# Mutating a nanobody against a YbaB/EbfC protein

The target is a YbaB/EbfC DNA-binding family protein from Agrococcus.

Target sequence: MSKKTGEAATNKAQELVRAQLADAKTEAFVDDGMLFLTATIERDGEELAASHAYTLDSMRPEELATAARDVANRVLQQLQSRD

Starting nanobody, numbered sequentially rather than by an antibody scheme: QVQLVESGGGSVQAGGSLRLSCAASGTDLRLLVMGWFRQAPGKEREGVAALPLDNGHAYYADSVKGRFTVSLDNAKNTVYLQMNSLKPEDTALYYCAALQYDRRGNKSNRTKKYWGQGTQVTVSA

Predicted starting complex, target first:
Amino acid sequence: MSKKTGEAATNKAQELVRAQLADAKTEAFVDDGMLFLTATIERDGEELAASHAYTLDSMRPEELATAARDVANRVLQQLQSRD
Amino acid sequence: QVQLVESGGGSVQAGGSLRLSCAASGTDLRLLVMGWFRQAPGKEREGVAALPLDNGHAYYADSVKGRFTVSLDNAKNTVYLQMNSLKPEDTALYYCAALQYDRRGNKSNRTKKYWGQGTQVTVSA
Repeated sequence: MSKKTGEAATNKAQELVRAQLADAKTEAFVDDGMLFLTATIERDGEELAASHAYTLDSMRPEELATAARDVANRVLQQLQSRD
Repeated sequence: QVQLVESGGGSVQAGGSLRLSCAASGTDLRLLVMGWFRQAPGKEREGVAALPLDNGHAYYADSVKGRFTVSLDNAKNTVYLQMNSLKPEDTALYYCAALQYDRRGNKSNRTKKYWGQGTQVTVSA
């Protein structure tokens, strides 16, 4: 896997998470052909985080958007459960 | 620190099944995702499956979809990989990995990845 392809996937994944959850901090990296995607939000001194990992050989544009939505939604679920 | 211990590897004939386990232990066990990787002789290590520990959906590499299933015992921080319909090309050293949320890290890097020692799976024709 090329380093440039992994960087493009990580940049796009971060962009898509931010589009859905604007105040989230996003970490993304590629290791051994897997994209690791983590979103974190801070509320009242508490850090809420969700993560997942996906193989890049099956990450089409719609699958990348689904991955970003999944991670962002799970952070939102944690935030809602605090109420 | 997190320690990962794999078990369940062995030798089987093609078409057989094996179940791998990966138990996580240690301090500060806020784990976000656990996954399985494998390395066949002469090849780079590749991702096989991943499971978020917060009830997210499992993800599988195309080469194992429909044959492998990952599951979690939440109470024990243990992930399993059920491998069915095994083929000789599944022969590899299988590693567990976990992604820890580490509040001690920089705000730009809050995660830390850990690896197990690996467990050998050998599938004969």

Every structure, and every gain, loss or lack of change in binding, is computed rather than measured.

## 1. L99G+S108T

In the binder's CDR3, L99 rests against target F29, while S108 grazes target K25 and E27. What does L99G+S108T do?

It is predicted to weaken binding greatly, so the starting sequence remains the working design. No reliable bound arrangement emerges. Glycine removes a hydrophobic side chain and loosens the backbone, making L99G the likelier cause, though neither mutation is tested alone.

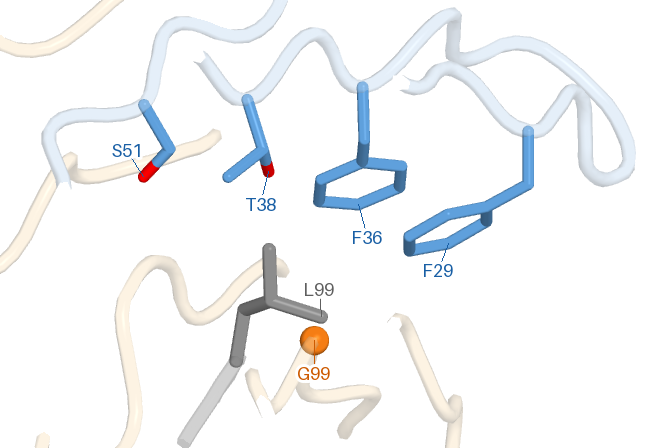
L99G beside target F29, F36, T38 and S51, with the old side chain gray, the new residue orange and target residues blue. Each close-up shows one of several predicted models, with close polar atoms joined by dashes; the description keeps to bonds found in a majority of the models.

## 2. L32M+A58S

Binder L32, in CDR1, lies against target A49 and S51, and A58, in CDR2, skims target H52. How does L32M+A58S compare?

Predicted binding is about the same, and the working design stays. M32 keeps leucine's partners and adds target A50, while S58 remains marginal. One flexible hydrophobic side chain seems to substitute for another along this strand.

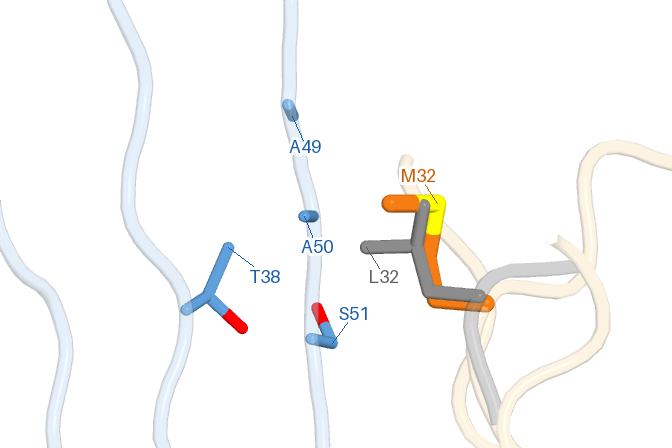
L32M with target T38, A49, A50 and S51.

## 3. D54K+S108R

CDR2 residue D54 leans on R74 of a target helix and forms a salt bridge with it; binder S108 brushes target K25 and E27. What follows when both become positive?

Binding is predicted to change little, and neither mutation is kept. K54 hardly reaches target R74, and R108 only grazes target E27. The salt bridge appears dispensable, unless the second mutation offsets its loss.

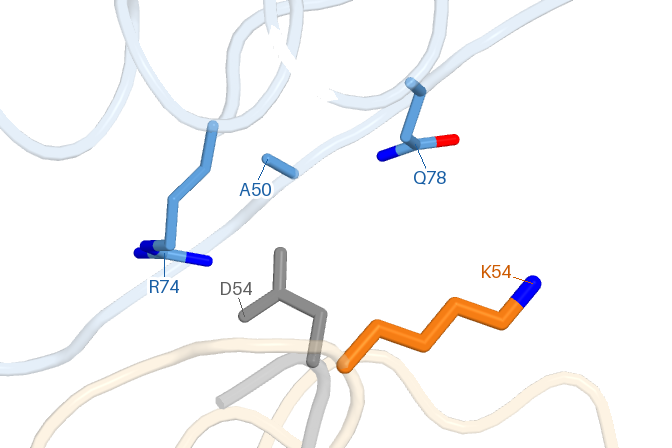
D54K with target A50, R74 and Q78.

## 4. L53T+Y101N

CDR2 residue L53 has no lasting target contact. Y101, in CDR3, covers target T40, E47 and A49 and hydrogen-bonds to that glutamate. Do smaller, polar replacements make a difference?

The predicted effect is roughly neutral, leaving the working design unchanged. T53 stays out of steady contact, N101 keeps only the bond to target E47, and binder Y59 loses its bond to target S58. The packing of the ring at 101 therefore seems to contribute little.

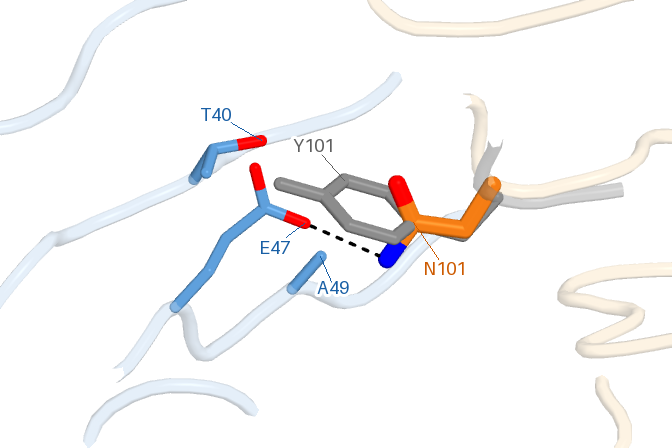
Y101N with target T40, E47 and A49.

## 5. V33T+L99G

Binder V33, in CDR1, sits against target H52, and L99 against target F29. How does V33T+L99G fare?

This variant is predicted to weaken binding sharply and is dropped. It cannot be placed on the target with confidence. Both variants containing L99G behave this way, which strengthens the suspicion against glycine, although threonine's hydroxyl may also be unwelcome at a packing position.

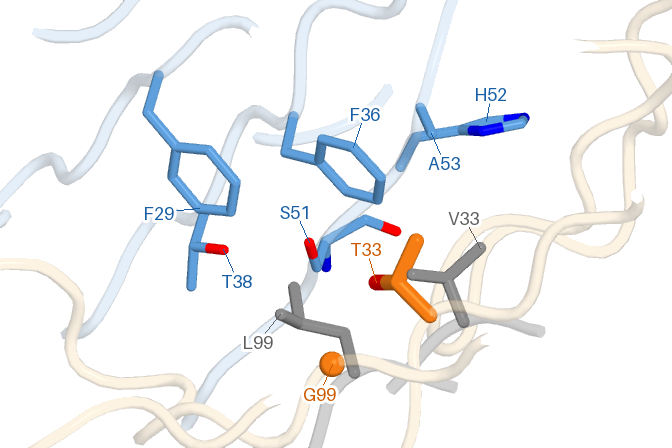
V33T+L99G laid onto the earlier design's pose, with target F29, F36, S51 and H52.

## 6. P52N+K107F

CDR2 residue P52 contacts target H52 and R74, while CDR3 residue K107 makes a backbone hydrogen bond to target K25. What comes of P52N+K107F?

Predicted binding holds about level, and the variant is not adopted. The binder shifts: F107 spreads over target K25, T26, E27, T38 and T40, and N52 touches target H52 and bonds to the backbone of target A53. Further contacts form, but binder F37 leaves target F36, and binder H57 and Y59 lose bonds to target H52 and T55. Gains and losses plausibly cancel.

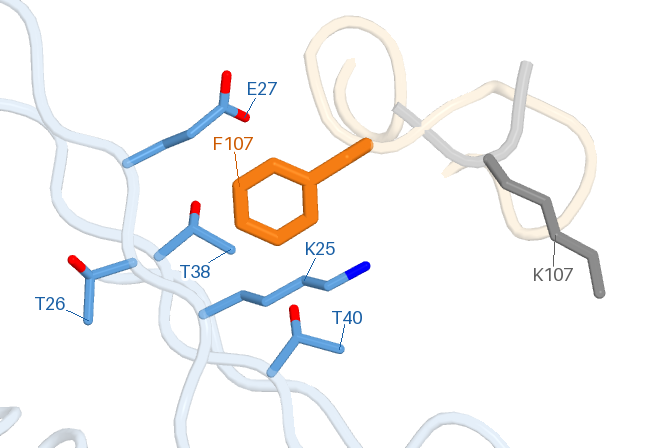
K107F with target K25, T26, E27, T38 and T40, the old binder laid onto the new pose.

## 7. D54G+R110G

Binder D54 pairs with target R74. R110, in CDR3, forms a salt bridge with target E47 and a backbone hydrogen bond to target E27. What if both become glycine?

The pair is predicted to weaken binding and is set aside. Both salt bridges vanish, G110 scarcely meets target E27, and binder Y101 stops packing against target E47. Since D54K was tolerated without its bridge, losing R110 is the more probable cost.

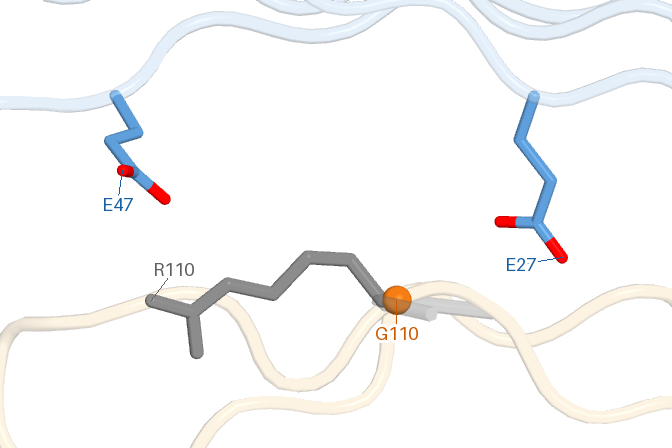
R110G with target E27 and E47.

## 8. V33Y+K113G

Binder V33 touches target H52. CDR3 residue K113 lies along target D31 and F36, pairing its charge with the aspartate. What is the effect of V33Y+K113G?

A large loss of binding is predicted, so the working design stands. With no trustworthy complex, contacts cannot explain the result. Tyrosine may crowd a site that fits valine, glycine gives up lysine's charge and packing, and either could be responsible.

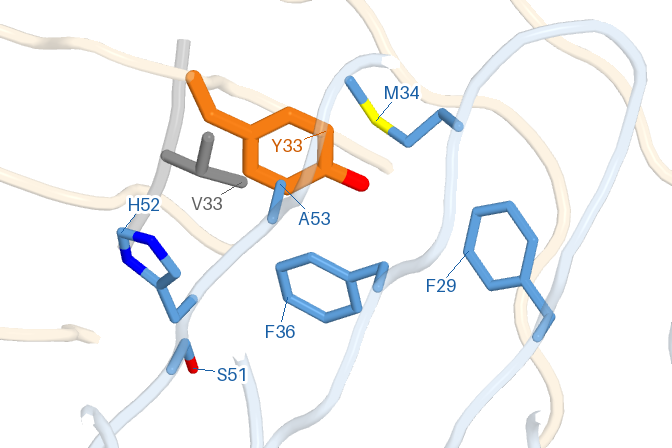
V33Y with target F29, M34, F36, S51, H52 and A53.

## 9. R30N+R110S

CDR1 residue R30 hydrogen-bonds to the backbone of target E47, while binder R110 pairs with that residue's side chain and bonds to target E27. Can neutral polar residues stand in?

The exchange is predicted to weaken binding and is not kept. N30 has no steady partner, and binder Y59 loses its bond to target S58. S110 retains the backbone bond to target E27 and adds a hydrogen bond to target K25, which apparently cannot replace the arginines' hold on target E47.

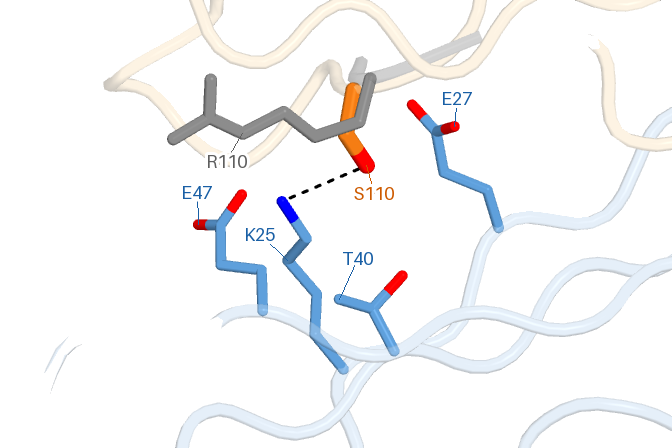
R110S with target K25, E27, T40 and E47.

## 10. L51I+Y59W

In CDR2, L51 makes no consistent contact, whereas Y59 rests on target Y54 and T55 and hydrogen-bonds to target T55 and S58. Where does L51I+Y59W leave binding?

Essentially where it was, according to the prediction, so nothing is carried forward. I51 remains uninvolved. W59 gives up the hydrogen bonds but lies against target M34, Y54 and T55. Either the wider packing compensates or those bonds are worth little.

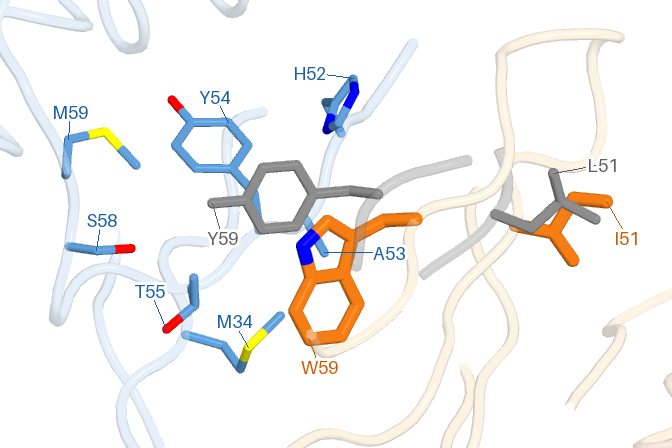
Y59W and L51I with target M34, Y54, T55 and S58.

## 11. Y59Q+S108T

Binder Y59 engages target Y54, T55 and S58, and S108 sits at the fringe of target K25 and E27. What happens with Y59Q+S108T?

This variant is predicted to strengthen binding and becomes the working design. Q59 touches target Y54 and hydrogen-bonds to target T55, while T108 just reaches target E27. These sparser contacts do not explain the gain. Glutamine may fit more easily than a ring, or threonine may steady CDR3, but the effects are not separated.

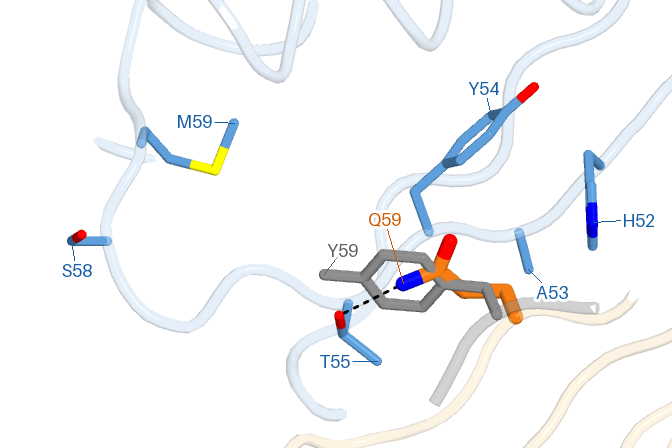
Y59Q with target H52, Y54, T55 and S58.

## 12. K107S+N109Q

In the new working design, CDR3 residues K107 and N109 only brush target K25 and E27, respectively. Does K107S+N109Q matter?

Together the mutations are predicted to strengthen binding, and both join Y59Q+S108T in the working design. S107 and Q109 make the same faint contacts, and binder R110 now sits near the like charge of target K25, so the contacts offer no explanation. Removing a lysine near target K25 might ease repulsion, or the loop may settle more favorably.

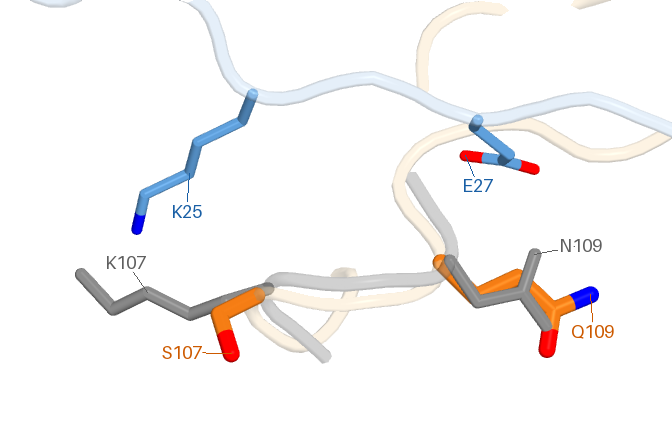
N109Q and K107S with target K25 and E27.

## 13. L32D+V33L

Binder L32 meets target A49 and S51, and V33 now meets target S51 and H52. How does the interface respond to L32D+V33L?

The change is predicted to weaken binding and is discarded. D32 keeps only a glancing contact with target S51, while L33 reaches target F36, H52 and A53. Despite some gains elsewhere, binder R30, L99 and T111 lose contacts with target E47, F29 and T38, respectively. A charge probably suits the small packing patch poorly, and the larger leucine may displace its neighbors.

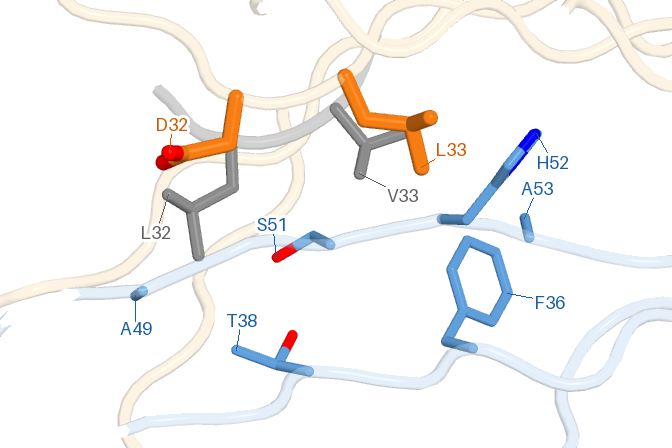
V33L and L32D with target F36, T38, A49, S51, H52 and A53.

## 14. D54E+Y101R

Binder D54 bridges to target R74, and Y101 lies across target T40, E47 and A49. What do a longer acid and an arginine bring?

They are predicted to weaken binding, so the working design is retained. E54 trades target R74 for a hydrogen bond to target Q78, though binder N55 gains a backbone bond to that arginine. R101 forms a salt bridge with target E47 and bonds to its backbone, while binder R30 loses its own bond there. The new arginine may be competing with an existing contact.

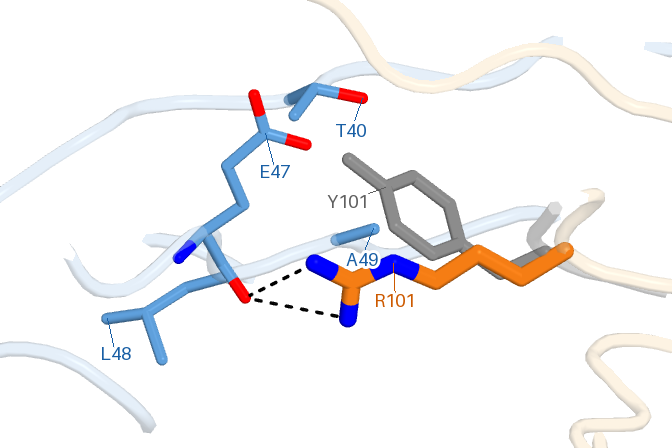
Y101R with target T40, E47, L48 and A49.

## 15. R30N+A50L

Binder R30 bonds to the backbone of target E47, and binder A50, in CDR2, lightly contacts target M34, H52 and A53. What results from R30N+A50L?

Binding is predicted to weaken severely, and the variant is rejected. N30 loses the bond. L50 presses against target M34, F36 and A53, while binder K113 comes away from target F36. The drop exceeds that of R30N+R110S, hinting that leucine crowds this site despite its hydrophobic surroundings, although the two variants have different backgrounds.

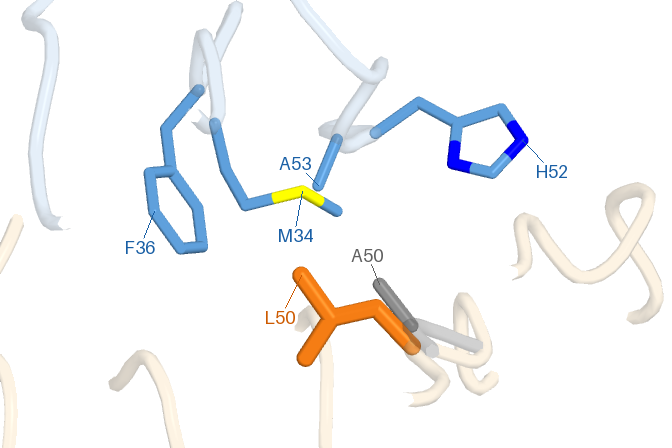
A50L with target M34, F36, H52 and A53.

## 16. L99P+R110K

Binder L99 contacts target F29, while R110, close to target K25, bonds to target E27 and pairs with target E47. How do proline and lysine perform here?

The combination is predicted to weaken binding and is left behind. P99 touches target F29 and F36, and binder V33 and Q59 gain contacts. However, K110 finds no stable partner, and binder T111 loses its hold on target E27. Positive charge alone may be insufficient at 110, or proline may distort CDR3.

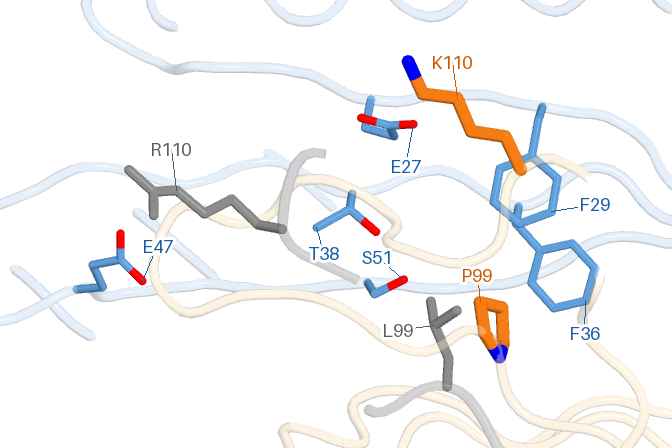
L99P and R110K with target E27, F29, F36 and E47.

## 17. Q59Y+T111L

Binder Q59 now rests against target H52 and Y54. CDR3 residue T111 touches target E27 and T38, bonding to the glutamate through both side chain and backbone. What does Q59Y+T111L do?

It is predicted to weaken binding greatly, and the working design is unchanged. Y59 regains its bonds to target T55. L111 preserves the packing but not the hydrogen bonds, and backbone bonds from binder R110 to target E27 and framework G47 to target D32 also disappear. Tyrosine was workable earlier, so losing threonine's hydroxyl is the stronger suspect, though reversing Y59Q may contribute.

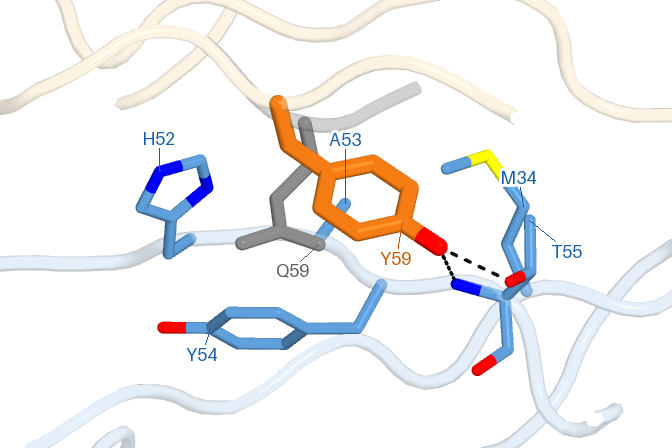
Q59Y with target M34, H52, A53, Y54 and T55.

## What this target wants from a binder

The best design overall carries Y59Q+K107S+S108T+N109Q. It is predicted to bind far more strongly than the start, with moderate confidence in the modelled interface.

Final sequence: QVQLVESGGGSVQAGGSLRLSCAASGTDLRLLVMGWFRQAPGKEREGVAALPLDNGHAQYADSVKGRFTVSLDNAKNTVYLQMNSLKPEDTALYYCAALQYDRRGNSTQRTKKYWGQGTQVTVSA

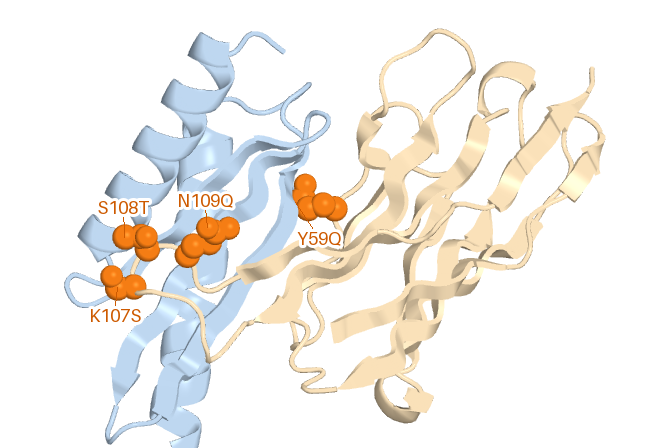
The final complex, with the target pale blue, the binder pale orange and side chains that differ from the start as orange spheres.

Because mutations came in pairs, preferences at single positions are inferences. The predictions favor binder arginines at 30 and 110 to hold target E47, and threonine at 111 to hydrogen-bond with target E27. They also favor closely sized nonpolar side chains against the target's strands: binder L99 on target F29, compact V33 on target S51 and H52, leucine or methionine at 32, and a small alanine at 50.

Binder K113 supplies both charge and packing at target D31 and F36. Framework F37, R45 and G47 engage the patch around target D32, but were never varied.

Predicted gains come with glutamine at binder position 59 and neutral polar residues at 107 to 109. Positions 52, 54 and 101 accept some substitutions without benefit. The predictions argue against glycine at 99 or 113, extra bulk at 33 or 50, an acid at 32, arginine at 101, and replacing R30, R110 or T111. Added contacts appear to help little when they displace existing ones.